# Design review: a nanobody against a plant autophagy-related protein

Target, an autophagy-related protein from flowering plants (Mesangiospermae): MAKSSFKLEHPLERRQAEAARIREKYPDRIPVIVEKAERSDIPDIDKKKYLVPADLTVGQFVYVVRKRIKLSAEKAIFIFVKNTLPSTAAMMSAIYEESKDEDGFLYMTYSGENTFGSM

Starting nanobody: QVQLQESGGGLEQPGGSLRLSCATSGVISGMLATGWYRQAPGKQRELVATFNSDGNATYADFVEGRFTISRDNAKNTVYLQMNGLRPEDTAVYYCHALVYSTYREDLESYWGQGTQVTVSS

Computed backbone of the complex, before any changes:
Amino acid sequence: MAKSSFKLEHPLERRQAEAARIREKYPDRIPVIVEKAERSDIPDIDKKKYLVPADLTVGQFVYVVRKRIKLSAEKAIFIFVKNTLPSTAAMMSAIYEESKDEDGFLYMTYSGENTFGSM
Amino acid sequence: QVQLQESGGGLEQPGGSLRLSCATSGVISGMLATGWYRQAPGKQRELVATFNSDGNATYADFVEGRFTISRDNAKNTVYLQMNGLRPEDTAVYYCHALVYSTYREDLESYWGQGTQVTVSS
Repeated sequence: MAKSSFKLEHPLERRQAEAARIREKYPDRIPVIVEKAERSDIPDIDKKKYLVPADLTVGQFVYVVRKRIKLSAEKAIFIFVKNTLPSTAAMMSAIYEESKDEDGFLYMTYSGENTFGSM
Repeated sequence: QVQLQESGGGLEQPGGSLRLSCATSGVISGMLATGWYRQAPGKQRELVATFNSDGNATYADFVEGRFTISRDNAKNTVYLQMNGLRPEDTAVYYCHALVYSTYREDLESYWGQGTQVTVSS
């Protein structure tokens, strides 16, 4: 069972309050939690919480994550939202509206494999 | 701190060409991408083209091969060559830079002031 370490470390009320404060202070930013998929051997990310400019595409943000984990150019990365691969052409703002968590954060999971559902 | 200055907009006829320029200055450590967005009156701002720090370019589907993004590293300038212009390309074109800031430990988005492109018969 894949569980968010951010959710385990922070009670729902605190997560909700933080996301609401971020959205109020930075309405052009999307609060995103990026975590590695369970059992993936892709490198760990050193920072999980991002305030992502709302105008980025998913593909642009995938590039950001790739650079943060220092993934070599020949290796694949896949980023999932609620166990589904979003279109790389989709706007991050659209994904946020469609798939934000009840706490107000958008949770994204990255993996070196595109078979997230075959766990 | 990144500063962006666009130039090259103007009035053109359908089928014409324009070359937009975006000069970047300031602290450019952590630059991830430079690119172009556009916004027509009453519409949402939309991505036109990007040039990633790895040298790869990507384009919106509506570009249909008519525009080319390129970079002159010596001048820290990104260009958008716009050919085959159509009336629906009429918009303000904004230069954009995506940076990872070590001070904020997060992403920063920087915008130019915009340059008007008008295509009319």

The site combines a helical face (target Q60, F61, Y63, V64, K67, R68), strand residues (R29, K49, Y50, L51, P53) and loops (K47, D55, L56, T57). The nanobody's CDR1 and CDR2 meet the helix, CDR3 reaches across strands and helix, and the framework touches target D55 and T57. Both chains are numbered sequentially, without an antibody numbering scheme, and every swap is in the binder.

However plausible they look, all structures and binding effects here are computed, and none is measured.

## 1. Positions 32, 52, 105 and 109

With L32->V, N52->D, E105->G and S109->G, predicted binding is far weaker than at the start. The model cannot place this binder reliably. Originally, L32 and N52 rest on target Y63, E105 hydrogen-bonds to target K47 through its backbone, and S109 touches target P53. The glycines may loosen CDR3, but no swap is isolated.

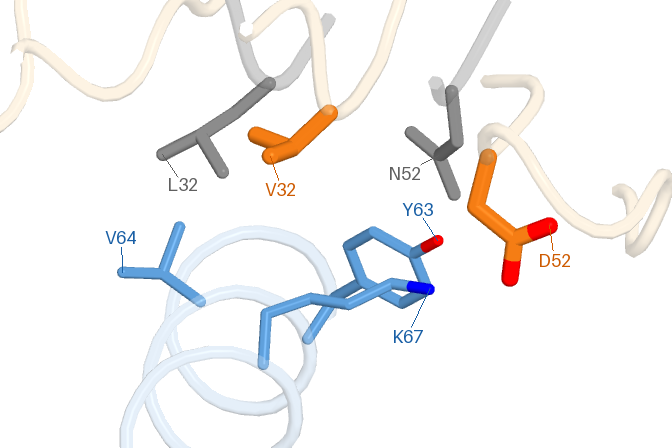
L32->V and N52->D near target Y63, V64 and K67, with old side chains gray, new ones orange and target residues blue. Only one of the repeated predictions is pictured each time, with dashes for its possible hydrogen bonds; the text counts only contacts that most of the models share.

## 2. Positions 100, 105 and 107

Y100->L, E105->R and L107->A rank far lower than the starting design. No dependable pose emerges. Binder L107 normally fills a hydrophobic patch of target V52, P53, F61 and V64, which alanine is probably too small to cover. Losing the Y100 ring against target R68 could also matter.

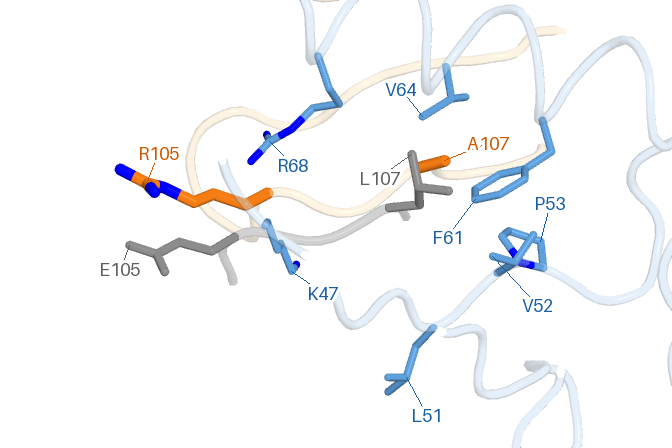
L107->A and E105->R with target K47, P53, F61 and V64.

## 3. Position 109

S109->D alone sends computed binding sharply down, and the docking becomes uncertain. Serine lies against target P53, so a plausible reading is that a charged carboxylate is poorly accommodated beside that nonpolar ring.

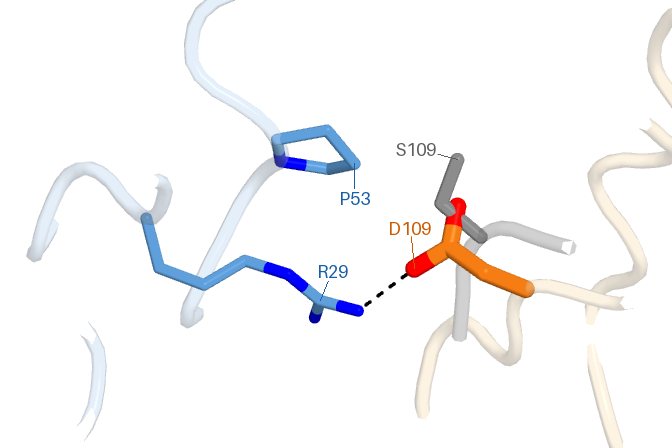
S109->D beside target R29 and P53.

## 4. Positions 54, 106, 108 and 109

The design with D54->I, D106->E, E108->V and S109->D is far inferior by the score. It has no trustworthy pose. The swaps remove the acids that pair with target K67 and R29, but S109->D is damaging alone, so little can be concluded about the others.

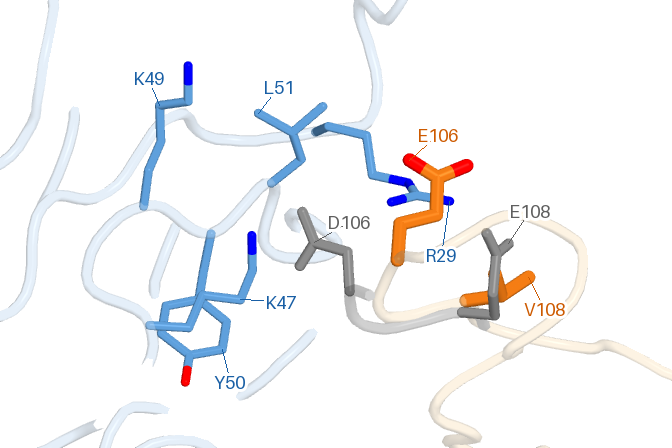
D106->E and E108->V, laid onto the earlier pose, near target R29, Y50 and L51.

## 5. Positions 53, 98, 106 and 108

Under S53->Y, L98->W, D106->Y and E108->D, the modelled interaction gets weaker. The binder adopts a different pose, with W98 touching target P53 as well as L56, and Y106 keeping the hydrogen bond to the target L51 backbone. However, binder Y53 loses serine's hydrogen bond to target Y63, and the shorter D108 no longer pairs with target R29. Those polar losses may outweigh the added bulk.

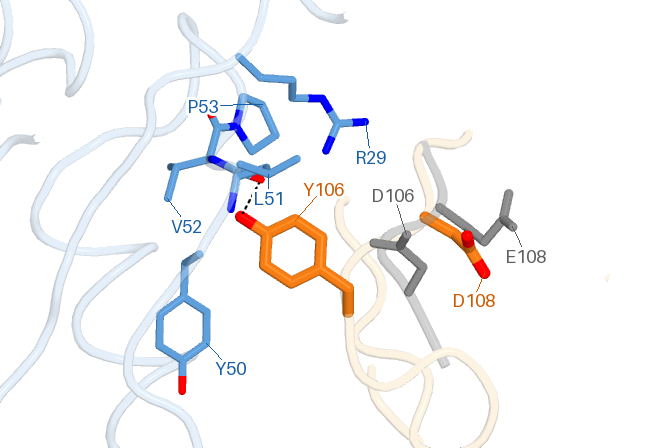
D106->Y and E108->D near target R29, Y50 and L51, with the old binder laid onto the new pose.

## 6. Position 54

D54->S makes predicted binding much weaker. The aspartate hydrogen-bonds to target Y63, lies against its ring and forms a salt bridge with target K67. Serine is polar but uncharged, and the model finds no convincing placement with it, suggesting that the carboxylate helps anchor CDR2.

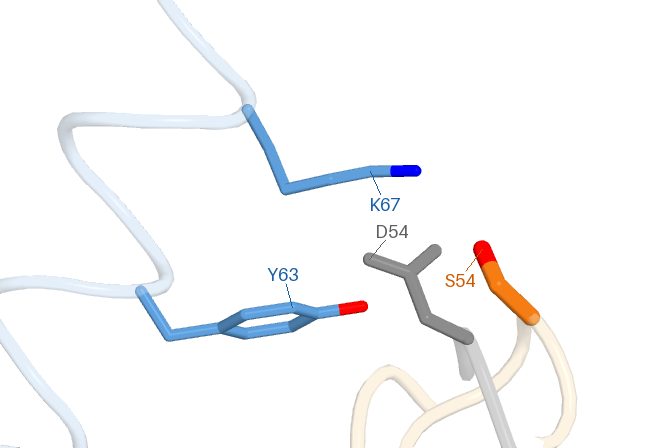
D54->S beside target Y63 and K67.

## 7. Positions 52, 54 and 108

Together, N52->L, D54->K and E108->Q rank far lower. The pose is again unresolved. Lysine would put a positive charge beside target K67, while glutamine cannot form a salt bridge with target R29. Either could contribute, as could the leucine near target Y63.

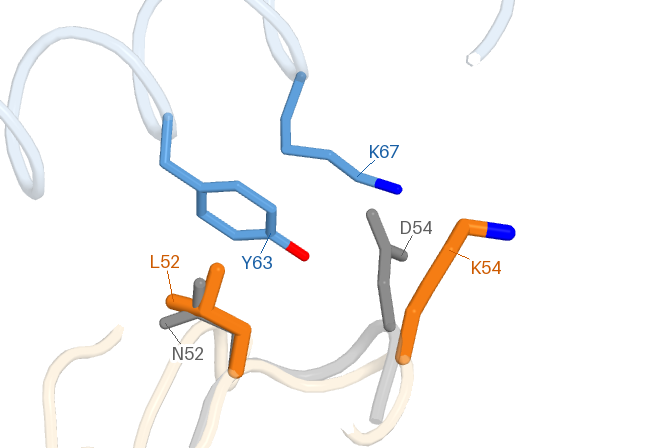
D54->K and N52->L, laid onto the earlier pose, near target Y63 and K67.

## 8. Position 108

Computed binding goes down steeply with E108->I. The salt bridge to target R29 disappears, and isoleucine finds no lasting partner. Binder D106 also leaves target Y50, L107 leaves target V52, and the D54 backbone loses its bond to target Y63. The glutamate thus appears to steady the wider interface.

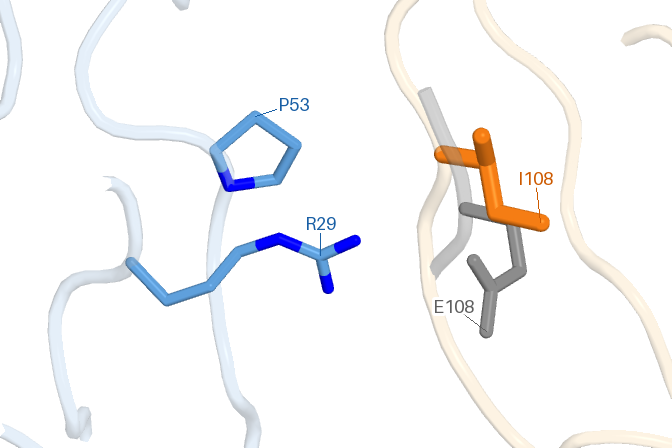
E108->I near target R29 and P53.

## 9. Position 32

L32->Y is superior by the score and becomes the best design so far. Leucine touches target Y63 and K67; tyrosine also reaches V64 and R68 and hydrogen-bonds to the arginine. A long ring with a polar tip seems well suited to this partly charged helix. Elsewhere, binder D106 gains a salt bridge with target K47.

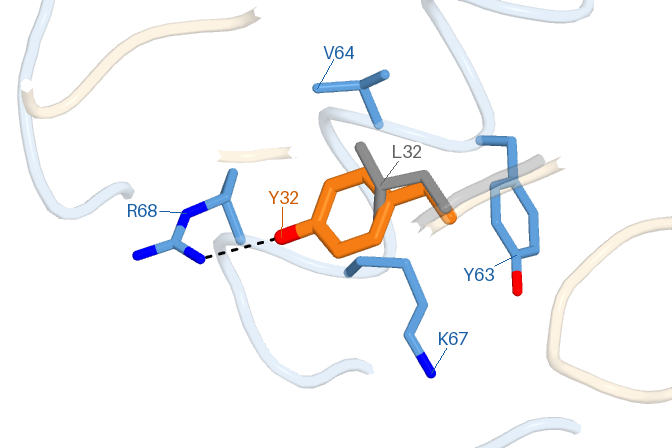
L32->Y against target Y63, V64, K67 and R68.

## 10. Positions 100, 105 and 109

Adding Y100->W, E105->N and S109->D to the Y32 design makes the modelled interaction far weaker. No reliable complex forms to show what replaces the contacts of Y100 with target D46 and R68. S109->D is the natural suspect, given its effect alone.

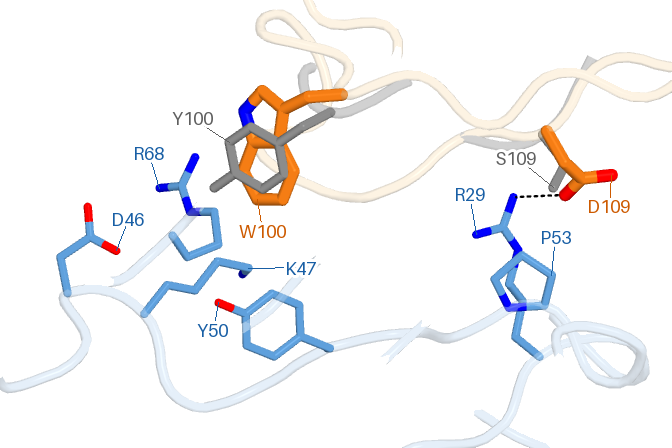
Y100->W and S109->D with target D46, P53 and R68.

## 11. Positions 33, 100 and 105

With A33->L, Y100->W and E105->N, predicted binding is stronger, and all three join Y32 in the best design so far. L33 reaches target Q60 and Y63, where alanine had no stable contact. W100 gives up the hydrogen bond to target D46 but spreads its larger ring across K47, Y50 and R68. N105 retains the backbone bond to target K47, and binder S53 gains one to target Y63.

Broader packing probably helps, though the credit cannot be divided. The shared swaps also strengthen the case against S109->D in design 10.

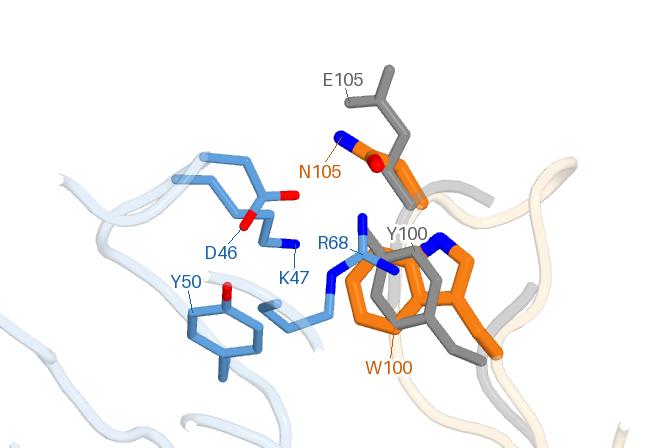
Y100->W and E105->N with target D46, K47, Y50 and R68.

## 12. Position 50

T50->S ranks far lower than design 11. Removing just a methyl group leaves the placement uncertain. Threonine only grazes target Q60, so the contacts do not explain a loss this large.

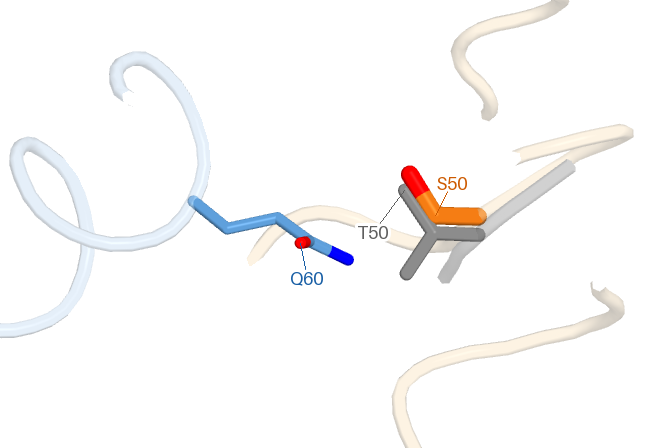
T50->S, laid onto the earlier pose, beside target Q60.

## 13. Position 107

L107->E drives computed binding far down, with no credible pose. Leucine nestles against target P53, F61 and V64. Glutamate would bring a charge into that hydrophobic patch, probably shedding water without finding a compensating partner.

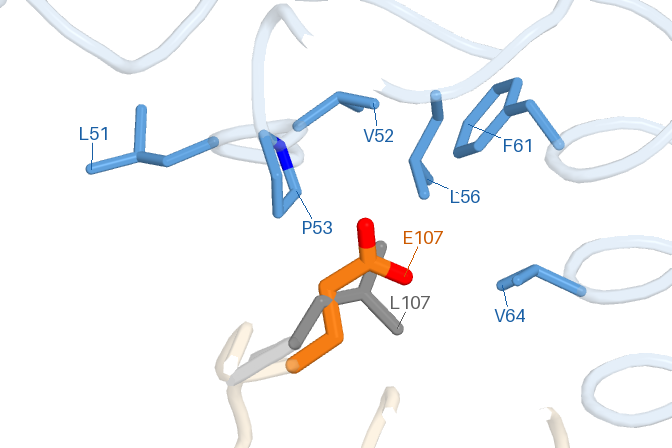
L107->E, laid onto the earlier pose, among target P53, F61 and V64.

## 14. Positions 33, 53 and 105

L33->F, S53->T and N105->L give a design far inferior by the score. F33 and L105 keep their predecessors' contacts, but binder T53 loses the side-chain hydrogen bond to target Y63. Framework Y37 and R45 also lose their packing and salt bridge, respectively, with target D55. Extra bulk may tilt the binder, though no single swap can be blamed.

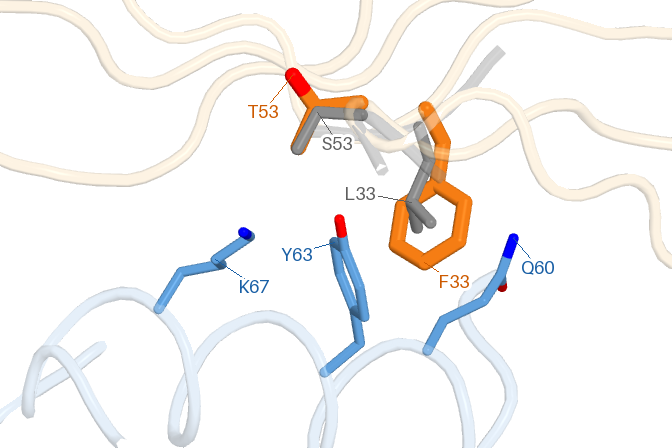
L33->F and S53->T near target Q60, Y63 and K67.

## 15. Position 100

The modelled interaction gets much weaker with W100->D. Aspartate forms a salt bridge with target R68 but abandons the ring's packing across K47, Y50 and R68. Binder Y32 loses its hydrogen bond to that arginine, and binder L107 replaces D106 against target Y50. Aromatic coverage appears to be worth more here than charge pairing.

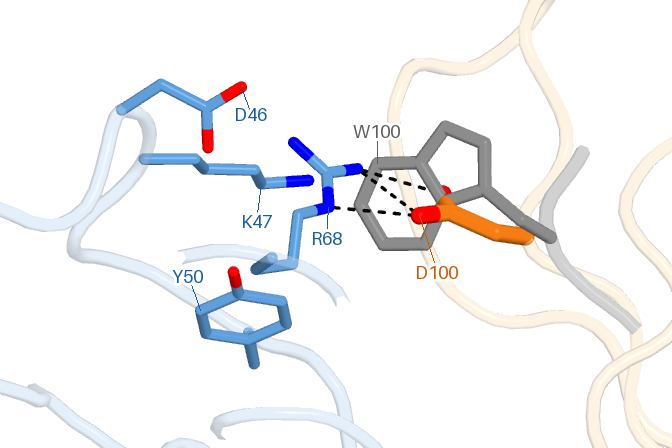
W100->D with target D46, K47, Y50 and R68.

## 16. Position 54

After D54->L, predicted binding is far weaker. Leucine only brushes target Y63, and both the hydrogen bonding and the K67 salt bridge are gone. As with serine, the missing carboxylate is the likely cause.

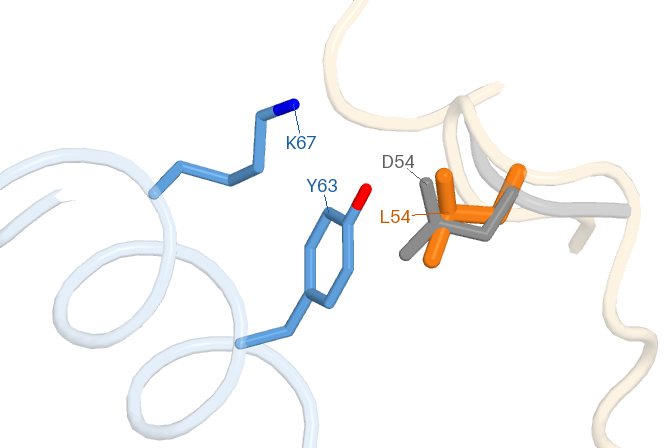
D54->L beside target Y63 and K67.

## 17. Positions 33, 50, 107 and 109

L33->H, T50->S, L107->I and S109->N leave computed binding about level, so design 11 remains the best design so far. H33 preserves the packing and adds a hydrogen bond to the target Q60 backbone. I107 covers the hydrophobic patch, including target V52, and neutral N109 stays on target P53. S50 is tolerated in this company, so its effect evidently depends on the other residues.

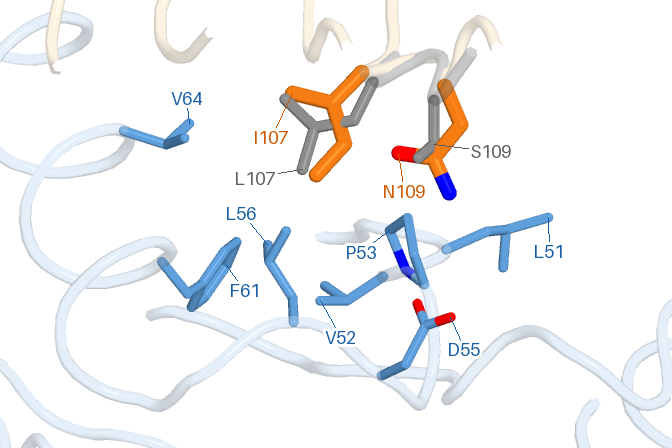
L107->I and S109->N with target V52, P53, F61 and V64.

## 18. Position 54

D54->I ranks far lower than the best design so far. Like leucine, isoleucine scarcely meets target Y63 and offers no charge to K67. Binder S109 also slips off target P53. Neither hydrophobic shape appears able to replace the acid.

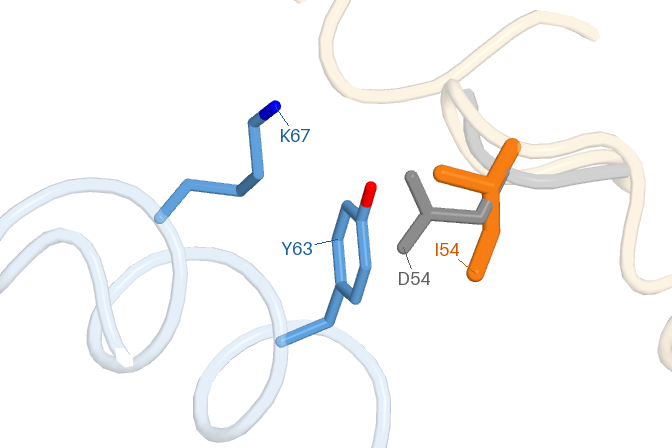
D54->I beside target Y63 and K67.

## 19. Positions 32, 52, 102 and 109

Computed binding goes up with Y32->L, N52->T, T102->R and S109->Q, and all four are kept. The restored L32 touches only target K67, and binder D106 loses its salt bridge with target K47. T52 and Q109 keep the existing packing on target Y63 and P53, while position 102 makes no persistent target contact before or after. These contacts do not account for the gain, nor do they show that leucine alone would beat tyrosine here.

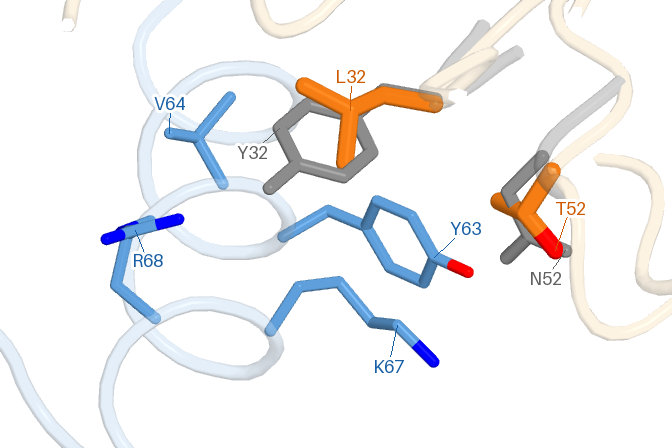
Y32->L and N52->T near target Y63, V64, K67 and R68.

## The resulting design

Design 19 is the best overall, with a confidently modelled interface and far stronger predicted binding than the start. It carries A33->L, N52->T, Y100->W, T102->R, E105->N and S109->Q.

Final nanobody: QVQLQESGGGLEQPGGSLRLSCATSGVISGMLLTGWYRQAPGKQRELVATFTSDGNATYADFVEGRFTISRDNAKNTVYLQMNGLRPEDTAVYYCHALVWSRYRNDLEQYWGQGTQVTVSS

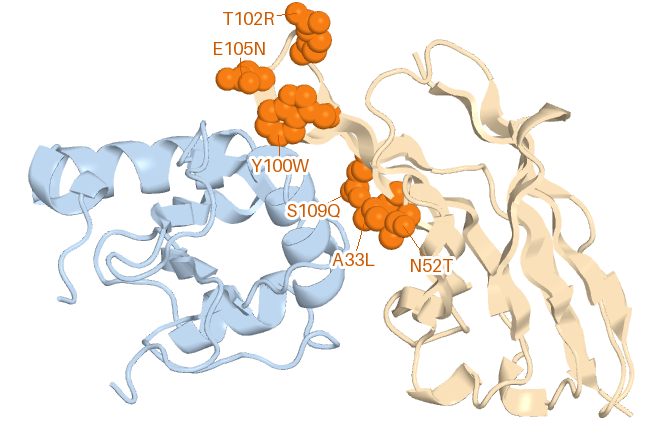
The whole final complex, with the target pale blue, the binder pale orange and side chains that differ from the start as orange spheres.

## What this target wants

The predictions favor acids at binder positions 54 and 108: aspartate facing target Y63 and K67, and glutamate reaching target R29. Position 107 suits leucine, or possibly isoleucine, in the patch formed by target P53, F61 and V64. Position 100 suits a large aromatic, with tryptophan spanning target K47, Y50 and R68.

The best models also place leucine at binder 33 against target Q60 and Y63, keep S53 hydrogen-bonded to target Y63 and D106 to the target L51 backbone, and preserve framework contact with target D55. Position 32 accepts leucine or tyrosine, and 109 accepts neutral polar serine, asparagine or glutamine.

The predictions argue against removing the acids at 54 and 108, introducing acids at 100, 107 or 109, and trimming T50 on its own. Although the site is rich in lysine and arginine, negative charge appears useful only where it meets a partner without displacing important packing.